# A minibinder against a nucleotidyltransferase domain

The target was a polymerase beta nucleotidyltransferase domain-containing protein from Pseudomonadota, possibly just one domain of it: MFLSAQELQRVKQILRTHVPTLTVWAFGSRVHGRHLKPFSDLDLALITATELPWDKYTALKEAFSESDLPFRVDIIDWFTTSAHFRAIIQQEYCLIQTPGVTE

The starting design was a helical minibinder of 93 residues: SRRRRRANLELAKLLYKVIFGNDDYTDEELEKLAEYAEEAVESYKRTGDARKVLEQLLDLIVFKGKYQFGVEAVDYDVEAAYQIFLAHLEANQ

Structure prediction before any mutation:
């Protein structure tokens, strides 16, 4: 994945704080490296079985926005993601978080 | 209420046109945006921050447009969207 170990640790900390029960995948240019720029977004898919509530979505977006990360973090809700984009994401992703797994 | 539901549907239509540059929405897309409009109004009631709530709403609409509806946002006028939202809050409170 195309981000520093320090940046990845911050992302994991925020996710564990806000959505500890969700599987989370990274996708996009920071995973496959194509068209990657220094400040390319980090794209995260929250693997949801029901639509992510407004309050959770906005709290998570705000947490990333207020962090010291040098890039934006885009968050998608798997439940409401089209079959077309699900297929694209499933071809090239990195597992970032699993629920209930202690490491 | 039916009055508030109708108002949220009208807000959804206006925001869709501003954000996506057309009015080719389906009934399902419009209903979903009206749900988000209701959530935004409730968030405004809790926070009192219309600008922040609108920016959160715009971010969500752009995101759902791309990954759920398959439509891309244009380089839209954020201030126009904000004035539309303010008018909605004023008329429906």
């Amino acid at each position: 994945m195309f981000l520093s170990a320090q940046e990845l640790q911050r992302v994991k900390q925020i996710l564990r704080t806000h959505v500890p029960t969700l599987t989370v995948w990274a996708f996009g240019s920071r995973v496959h490296g194509r068209h990657l720029k220094p400040f390319s977004d980090l794209d995260l898919a929250l693997i949801t079985a029901t639509e992510l509530p407004w309050d959770k979505y906005t709290a998570l977006k705000e947490a990333f926005s207020e962090s010291d990360l040098p890039f934006r973090v885009d968050i998608i809700d798997w439940f409401t993601t089209s079959a077309h984009f699900r297929a694209i994401i499933q071809q090239e992703y990195c597992l970032i978080q699993t629920p209930g797994v202690t490491e | 209420s039916r009055r508030r539901r109708r108002a949220n549907l009208e807000l959804a239509k206006l925001l869709y046109k501003v954000i996506f540059g057309n009015d080719d929405y389906t009934d399902e897309e419009l209903e979903k945006l009206a749900e988000y409009a209701e959530e935004a109004v409730e968030s405004y009631k809790r926070t009192g921050d219309a600008r922040k709530v609108l920016e959160q709403l715009l971010d969500l609409i752009v995101f759902k447009g791309k990954y759920q509806f398959g439509v891309e946002a244009v380089d839209y006028d954020v201030e126009a969207a904000y004035q539309i939202f303010l008018a909605h809050l004023e008329a429906n409170q």

The site spanned a target helix bearing Trp54, Asp55, Tyr57, Lys61 and Glu62, a strand running from Asp74 to Asp77, and neighbors including Phe27, Glu51, Thr80, Ser82 and Phe85. The binder faced this mixture of aromatic and charged groups with its helices 2 and 3.

The structures and binding effects described here, however plausible, were computed rather than measured. In each trial, substitutions were made in the baseline, the best binder so far, and the variant was compared with it.

## The binder's helix 4 and the target's Trp54

Trial 1 introduced H88F in helix 4, where the binder's His88 had no steady contact with the target. Predicted affinity was far lower, and the variant could not be placed with confidence. The contacts did not explain this, although an indirect effect on the binder's fold was possible.

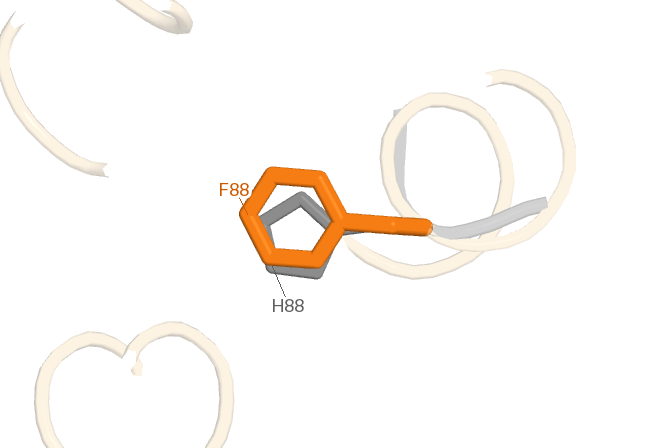
H88F is overlaid on the earlier pose, with the old side chain gray and the new one orange; target residues, blue in these close-ups, are too distant to appear. The close-ups each come from a single predicted structure, whose polar contacts are dashed; some don't hold up in repeat predictions, and the text doesn't count them.

In trial 2, S43A removed the hydroxyl from the binder's Ser43, a helix 2 residue that lay against the target's Trp54. The calculation strongly disfavored the change and gave no reliable pose. Alanine normally suits a helix, so the hydroxyl may have mattered, but no hydrogen bond to the target had been seen to account for it.

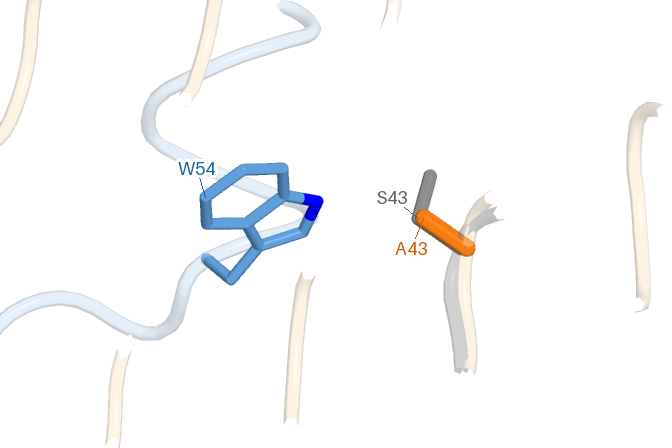
S43A is overlaid on the earlier pose beside the target's Trp54.

## The binder's helix 3 along the target's strand

Trial 3 made the substitution Y67S. The binder's Tyr67, in helix 3, had rested on the target's Phe27, Ile76 and Phe85 and formed a backbone-to-backbone hydrogen bond with Ser82. Predicted affinity fell steeply, and no dependable complex emerged. Serine kept a hydroxyl but lacked the ring, which probably left that hydrophobic patch uncovered.

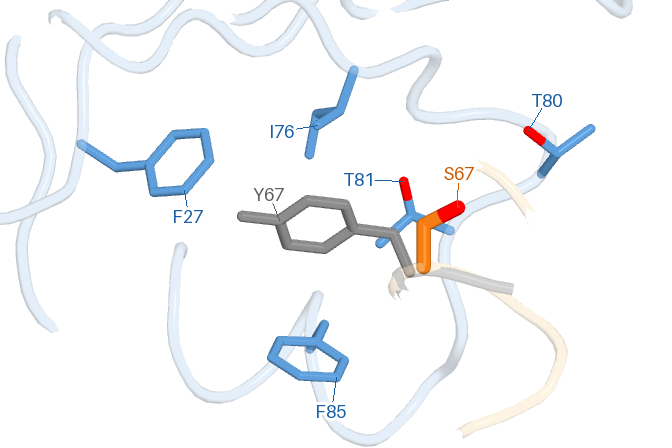
Y67S is overlaid on the earlier pose among the target's Phe27, Ile76, Thr80, Thr81 and Phe85.

Trial 4 combined D59N, F63M and K64V in helix 3. The binder's Asp59 had a hydrogen bond to the target's Tyr57 and a salt bridge to Lys61, while its Phe63 lay against the target's Tyr57, Ile75 and Ile76. Its Lys64 bridged the target's Glu51 and Asp77 and hydrogen-bonded to Thr80. The set was heavily disfavored by the calculation, and its placement was uncertain. Removing charges that complemented the target was a plausible cause, though no single substitution could be blamed.

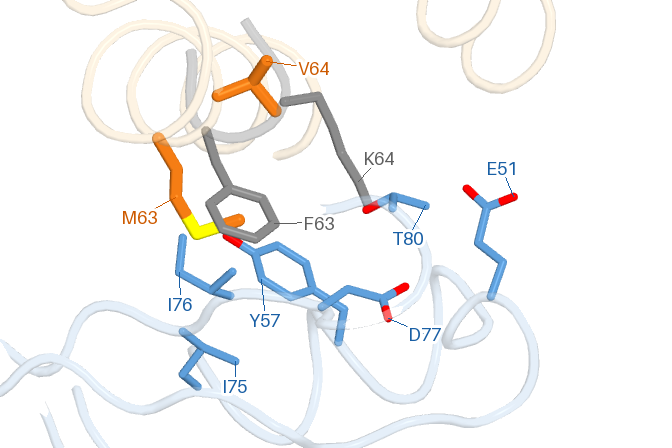
F63M and K64V are shown with the target's Glu51, Tyr57, Ile75, Ile76, Asp77 and Thr80.

Trial 5 tested K64L alone, replacing the binder lysine that reached the target's Glu51, Asp77 and Thr80. The result was a much lower predicted affinity, without a trustworthy pose. Leucine could mimic the lysine's hydrocarbon stem but not its ammonium group, suggesting that the neighboring carboxylates needed a positive partner.

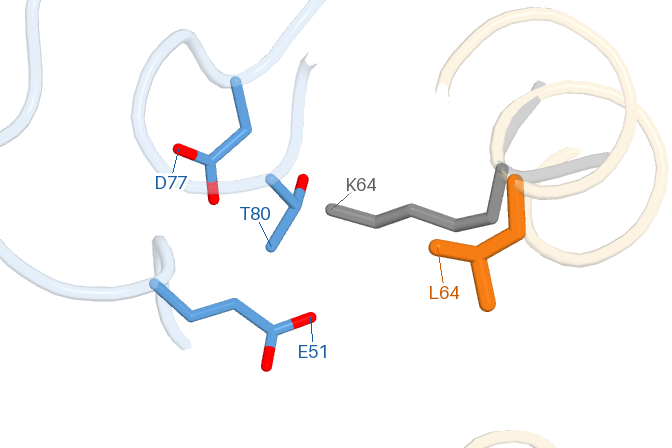
K64L is overlaid on the earlier pose near the target's Glu51, Asp77 and Thr80.

## The target's helix and the loop at Thr80

Trial 6 brought together I19V, L60Y and Q68M. The binder's Ile19, in helix 1, had no regular target contact. In helix 3, its Leu60 sat against the target's Trp54 and Tyr57, and its Gln68 against the target's Thr80. Predicted affinity was higher, and this variant became the baseline. The new Tyr60 kept both aromatic neighbors and added a hydrogen bond to the backbone of the target's Leu52. The binder's Met68 still met the target's Thr80, and its Val19 remained out of contact. The trial could not show which substitution was responsible.

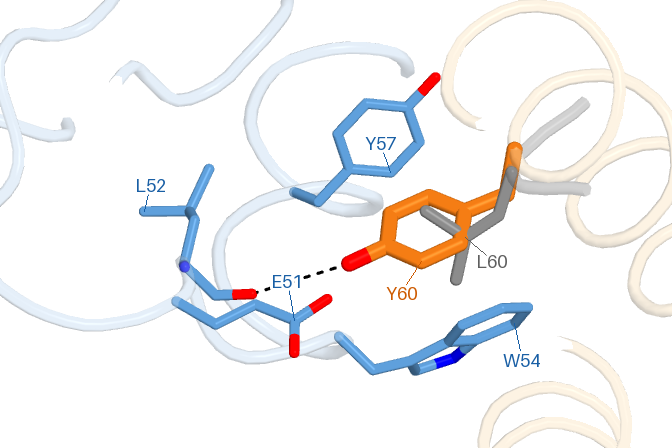
L60Y is shown with the target's Glu51, Leu52, Trp54 and Tyr57.

V53L, Q56N and M68L followed in trial 7, all in helix 3. The binder's Val53 had only grazed the target's Trp54, its Gln56 had lain against Trp54 and Thr58, and its Met68 against Thr80. Although each was chemically conservative, together they lowered predicted affinity sharply and left the binding mode unresolved. Altered length or branching may have spoiled a close fit, but the effects could not be separated.

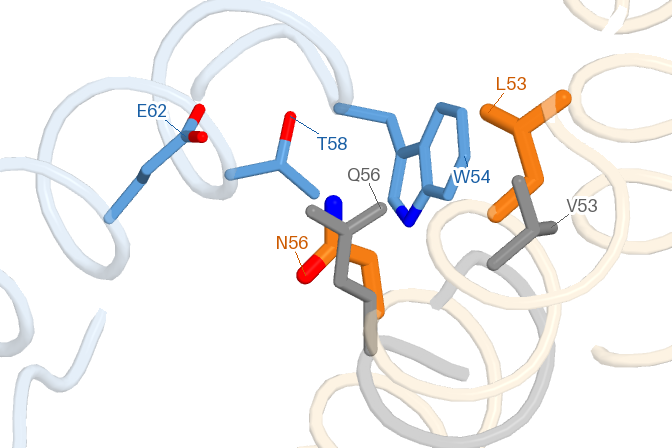
Q56N and V53L are shown near the target's Trp54, Thr58 and Glu62.

Trial 8 joined K32Y, R46N and M68E. In helix 2, the binder's Lys32 and Arg46 had formed salt bridges with the target's Glu51 and Asp55, respectively, while its Met68 touched the target's Thr80. The calculation disfavored the combination by a wide margin and found no convincing arrangement. All the substitutions made the binder more negative, which probably suited the acidic parts of the site poorly.

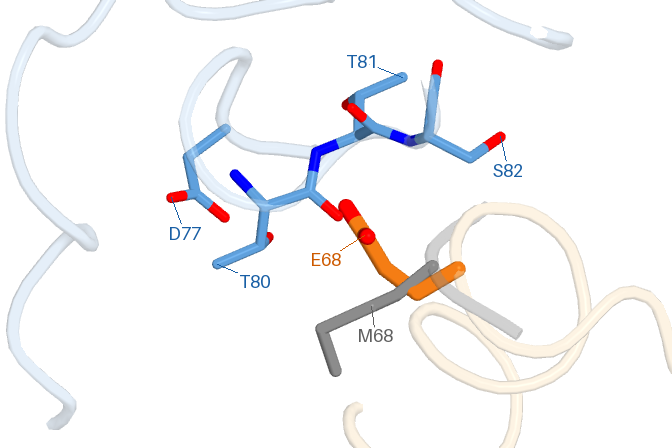
M68E is overlaid on the earlier pose beside the target's Asp77, Thr80, Thr81 and Ser82.

Trial 9 comprised A40N, D59R and K64N. The binder's Ala40, in helix 2, had sat against the target's Trp54. Its Asp59 had engaged the target's Tyr57, Lys61 and, in this baseline, Arg72, and its Lys64 had held the target's Glu51, Asp77 and Thr80. Predicted affinity was far lower, with no reliable docking. Arginine facing basic residues, loss of the lysine's charge and a polar amide crowding the indole were all possible causes.

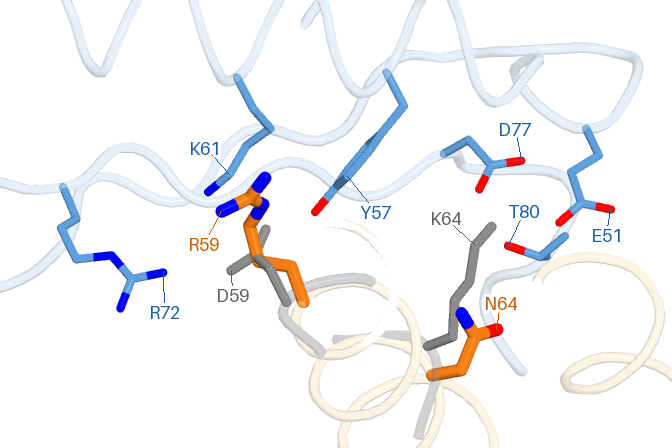
D59R and K64N are overlaid on the earlier pose with the target's Glu51, Tyr57, Lys61, Arg72, Asp77 and Thr80.

## The target's aromatic patches and their edges

Trial 10 applied Y67K to the binder tyrosine that covered the target's Phe27, Ile76 and Phe85 and hydrogen-bonded through its backbone to Ser82. The calculation weighed heavily against it, and the pose was left in doubt. As with serine, the likely problem was the missing ring, whose broad face a flexible, charged chain could not supply.

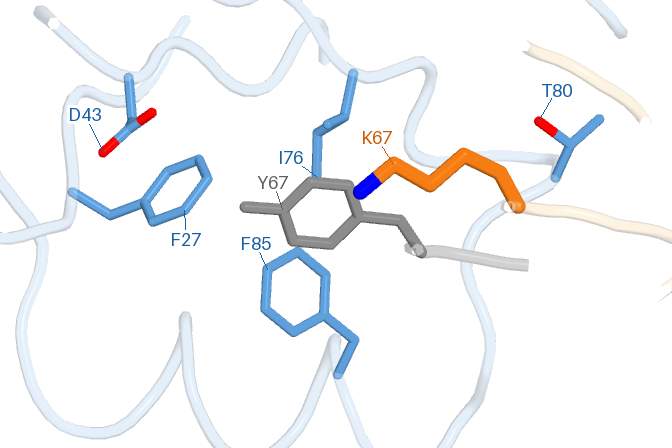
Y67K is shown among the target's Phe27, Asp43, Ile76, Thr80 and Phe85.

Trial 11, Y60L, restored the starting residue at binder position 60, where tyrosine had touched the target's Trp54 and Tyr57 and hydrogen-bonded to the Leu52 backbone. The calculation favored the reversion, which became the baseline. Leucine retained the packing on both rings without the hydrogen bond. It may simply have fitted better, since an added hydrogen bond need not repay the cost of extra bulk and desolvation. By inference, the gain in trial 6 had come from I19V, Q68M or both, which were carried forward.

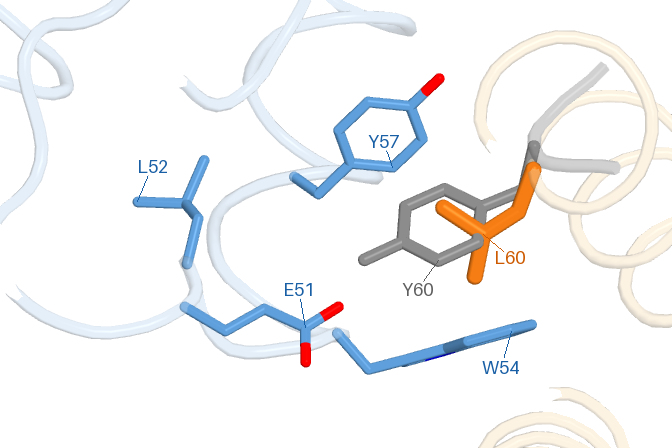
Y60L is shown with the target's Glu51, Leu52, Trp54 and Tyr57.

Trial 12 grouped K52A, L60Y and K64L in helix 3. The binder's Lys52 had paired with the target's Glu62, its Leu60 with Trp54 and Tyr57, and its Lys64 with Glu51, Asp77 and Thr80. A large drop in predicted affinity followed, and no pose was credible. Both L60Y and K64L had already compared poorly in isolation, so the result said little about K52A.

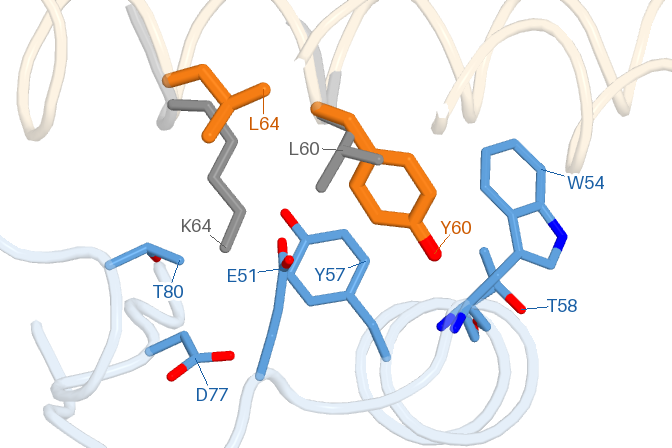
L60Y and K64L are overlaid on the earlier pose with the target's Glu51, Trp54, Tyr57, Thr58, Asp77 and Thr80.

In trial 13, M68G removed the binder side chain that leaned on the target's Thr80. This was strongly disfavored by the calculation, which could not settle on a complex. Glycine offered nothing to pack with and may also have loosened the helix next to the binder's Tyr67.

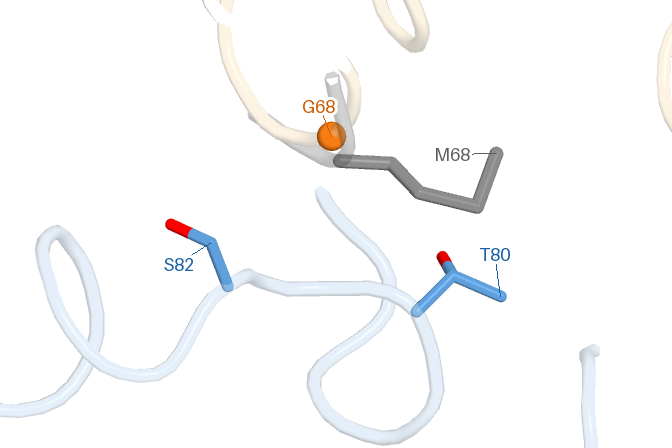
M68G is overlaid on the earlier pose near the target's Thr80 and Ser82.

Trial 14 combined K32H, A40F and K52H. The binder's Lys32 and Lys52 had formed salt bridges with the target's Glu51 and Glu62, and its Ala40 had adjoined the target's Trp54. Predicted affinity was again much lower, with the placement uncertain. Histidine, shorter and mostly neutral, was an unlikely stand-in for lysine, and phenylalanine may have crowded the indole; either could have contributed.

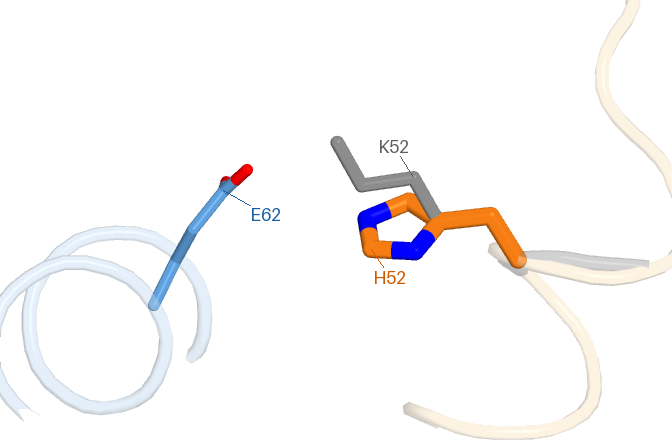
K52H is shown with the target's Glu62.

## The binder's N terminus and helix 3

Trial 15 made R2N at the start of helix 1, where the binder's Arg2 had no lasting target contact. Predicted affinity was essentially unchanged, and the baseline was retained. Asparagine made no steady contact either, suggesting that this charge contributed little to recognition.

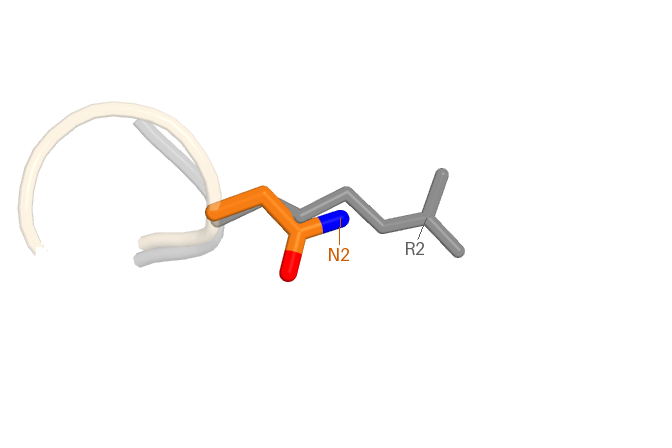
R2N is shown with no target residue near enough to be drawn.

Trial 16 reversed a charge with K64E, at the binder lysine engaged with the target's Glu51, Asp77 and Thr80. The calculation disfavored it severely and offered no secure pose. Glutamate would presumably have been repelled by both carboxylates, and every replacement tried here had lacked the positive charge.

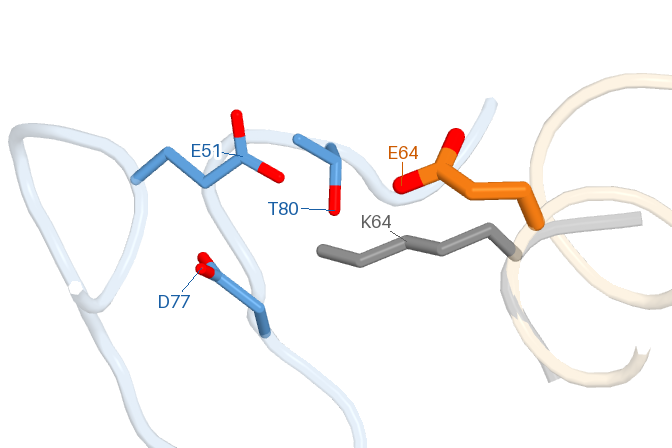
K64E is overlaid on the earlier pose near the target's Glu51, Asp77 and Thr80.

Trial 17 introduced F63N. In this baseline, the binder's Phe63 lay against the target's Asp74. Predicted affinity was far higher, and the variant became the baseline. The new Asn63 hydrogen-bonded to the target's Asp74 and to the backbone of Ile75, and the binder's Tyr67 gained its own hydrogen bond to Asp74. The likely explanation was that this stretch of strand presented polar groups, which a small amide could satisfy and a phenyl ring could only cover.

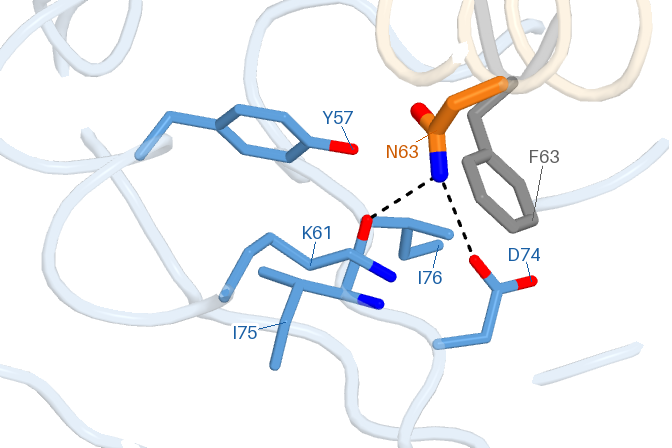
F63N is shown with the target's Tyr57, Lys61, Asp74, Ile75 and Ile76.

Trial 18 made Y67D. The binder's Tyr67 had packed against the target's Phe27, Ile76 and Phe85, with hydrogen bonds to Asp74 and Ser82. Predicted affinity dropped greatly, and the baseline stood. The binder adopted a different pose, in which its Asp67 touched the target's Gly28 and His32 and hydrogen-bonded to the latter. Losing the ring and bringing a negative charge toward the target's Asp74 probably made the original arrangement unfavorable.

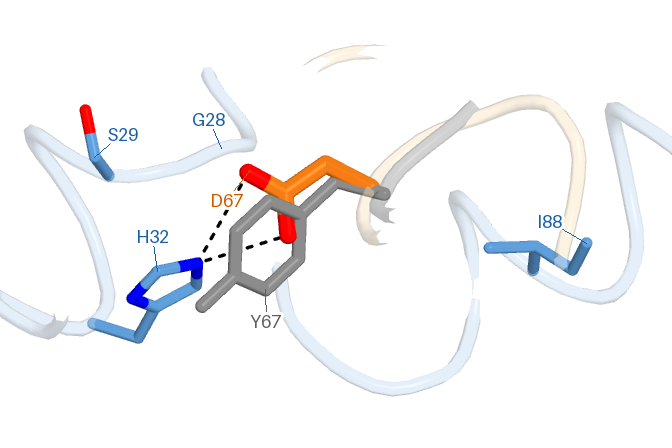
Y67D is shown with the target's Gly28, Ser29, His32 and Ile88, with the old binder overlaid on the new pose.

## The interface as a whole

The best design came from trial 17 and differed from the start by I19V, F63N and Q68M. Its interface was modelled with confidence, and its predicted affinity was far higher than the starting design's.

Its sequence was: SRRRRRANLELAKLLYKVVFGNDDYTDEELEKLAEYAEEAVESYKRTGDARKVLEQLLDLIVNKGKYMFGVEAVDYDVEAAYQIFLAHLEANQ

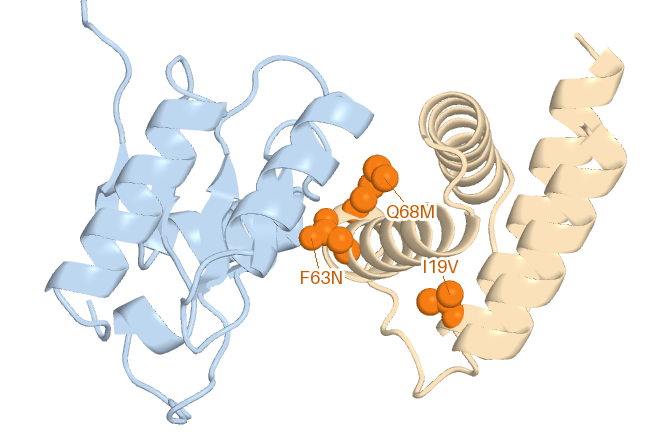
The final complex is shown with the target pale blue, the binder pale orange and the side chains that differ from the start as orange spheres.

The predictions favored a binder whose helix 3 matched each part of the site in turn. This meant leucine rather than tyrosine at position 60 against the target's Trp54 and Tyr57, and a small amide at 63 for the target's Asp74 and Ile75 backbone. Position 64 called for a positive charge between the target's Glu51 and Asp77, and 67 for tyrosine over the target's Phe27, Ile76 and Phe85. At 68, a side chain able to rest on the target's Thr80 was preferred to glycine, though methionine's own benefit was never isolated.

Around this core, the predictions favored keeping the binder's Ser43 beside the target's Trp54 and, for unexplained reasons, its His88. Evidence for keeping its small Ala40 and the salt bridges of Lys32, Arg46, Lys52 and Asp59 was weaker, coming only from combined substitutions. The changes they most clearly advised against were removing the charge at binder position 64, removing the ring at 67, and facing the target's polar strand with phenylalanine at 63.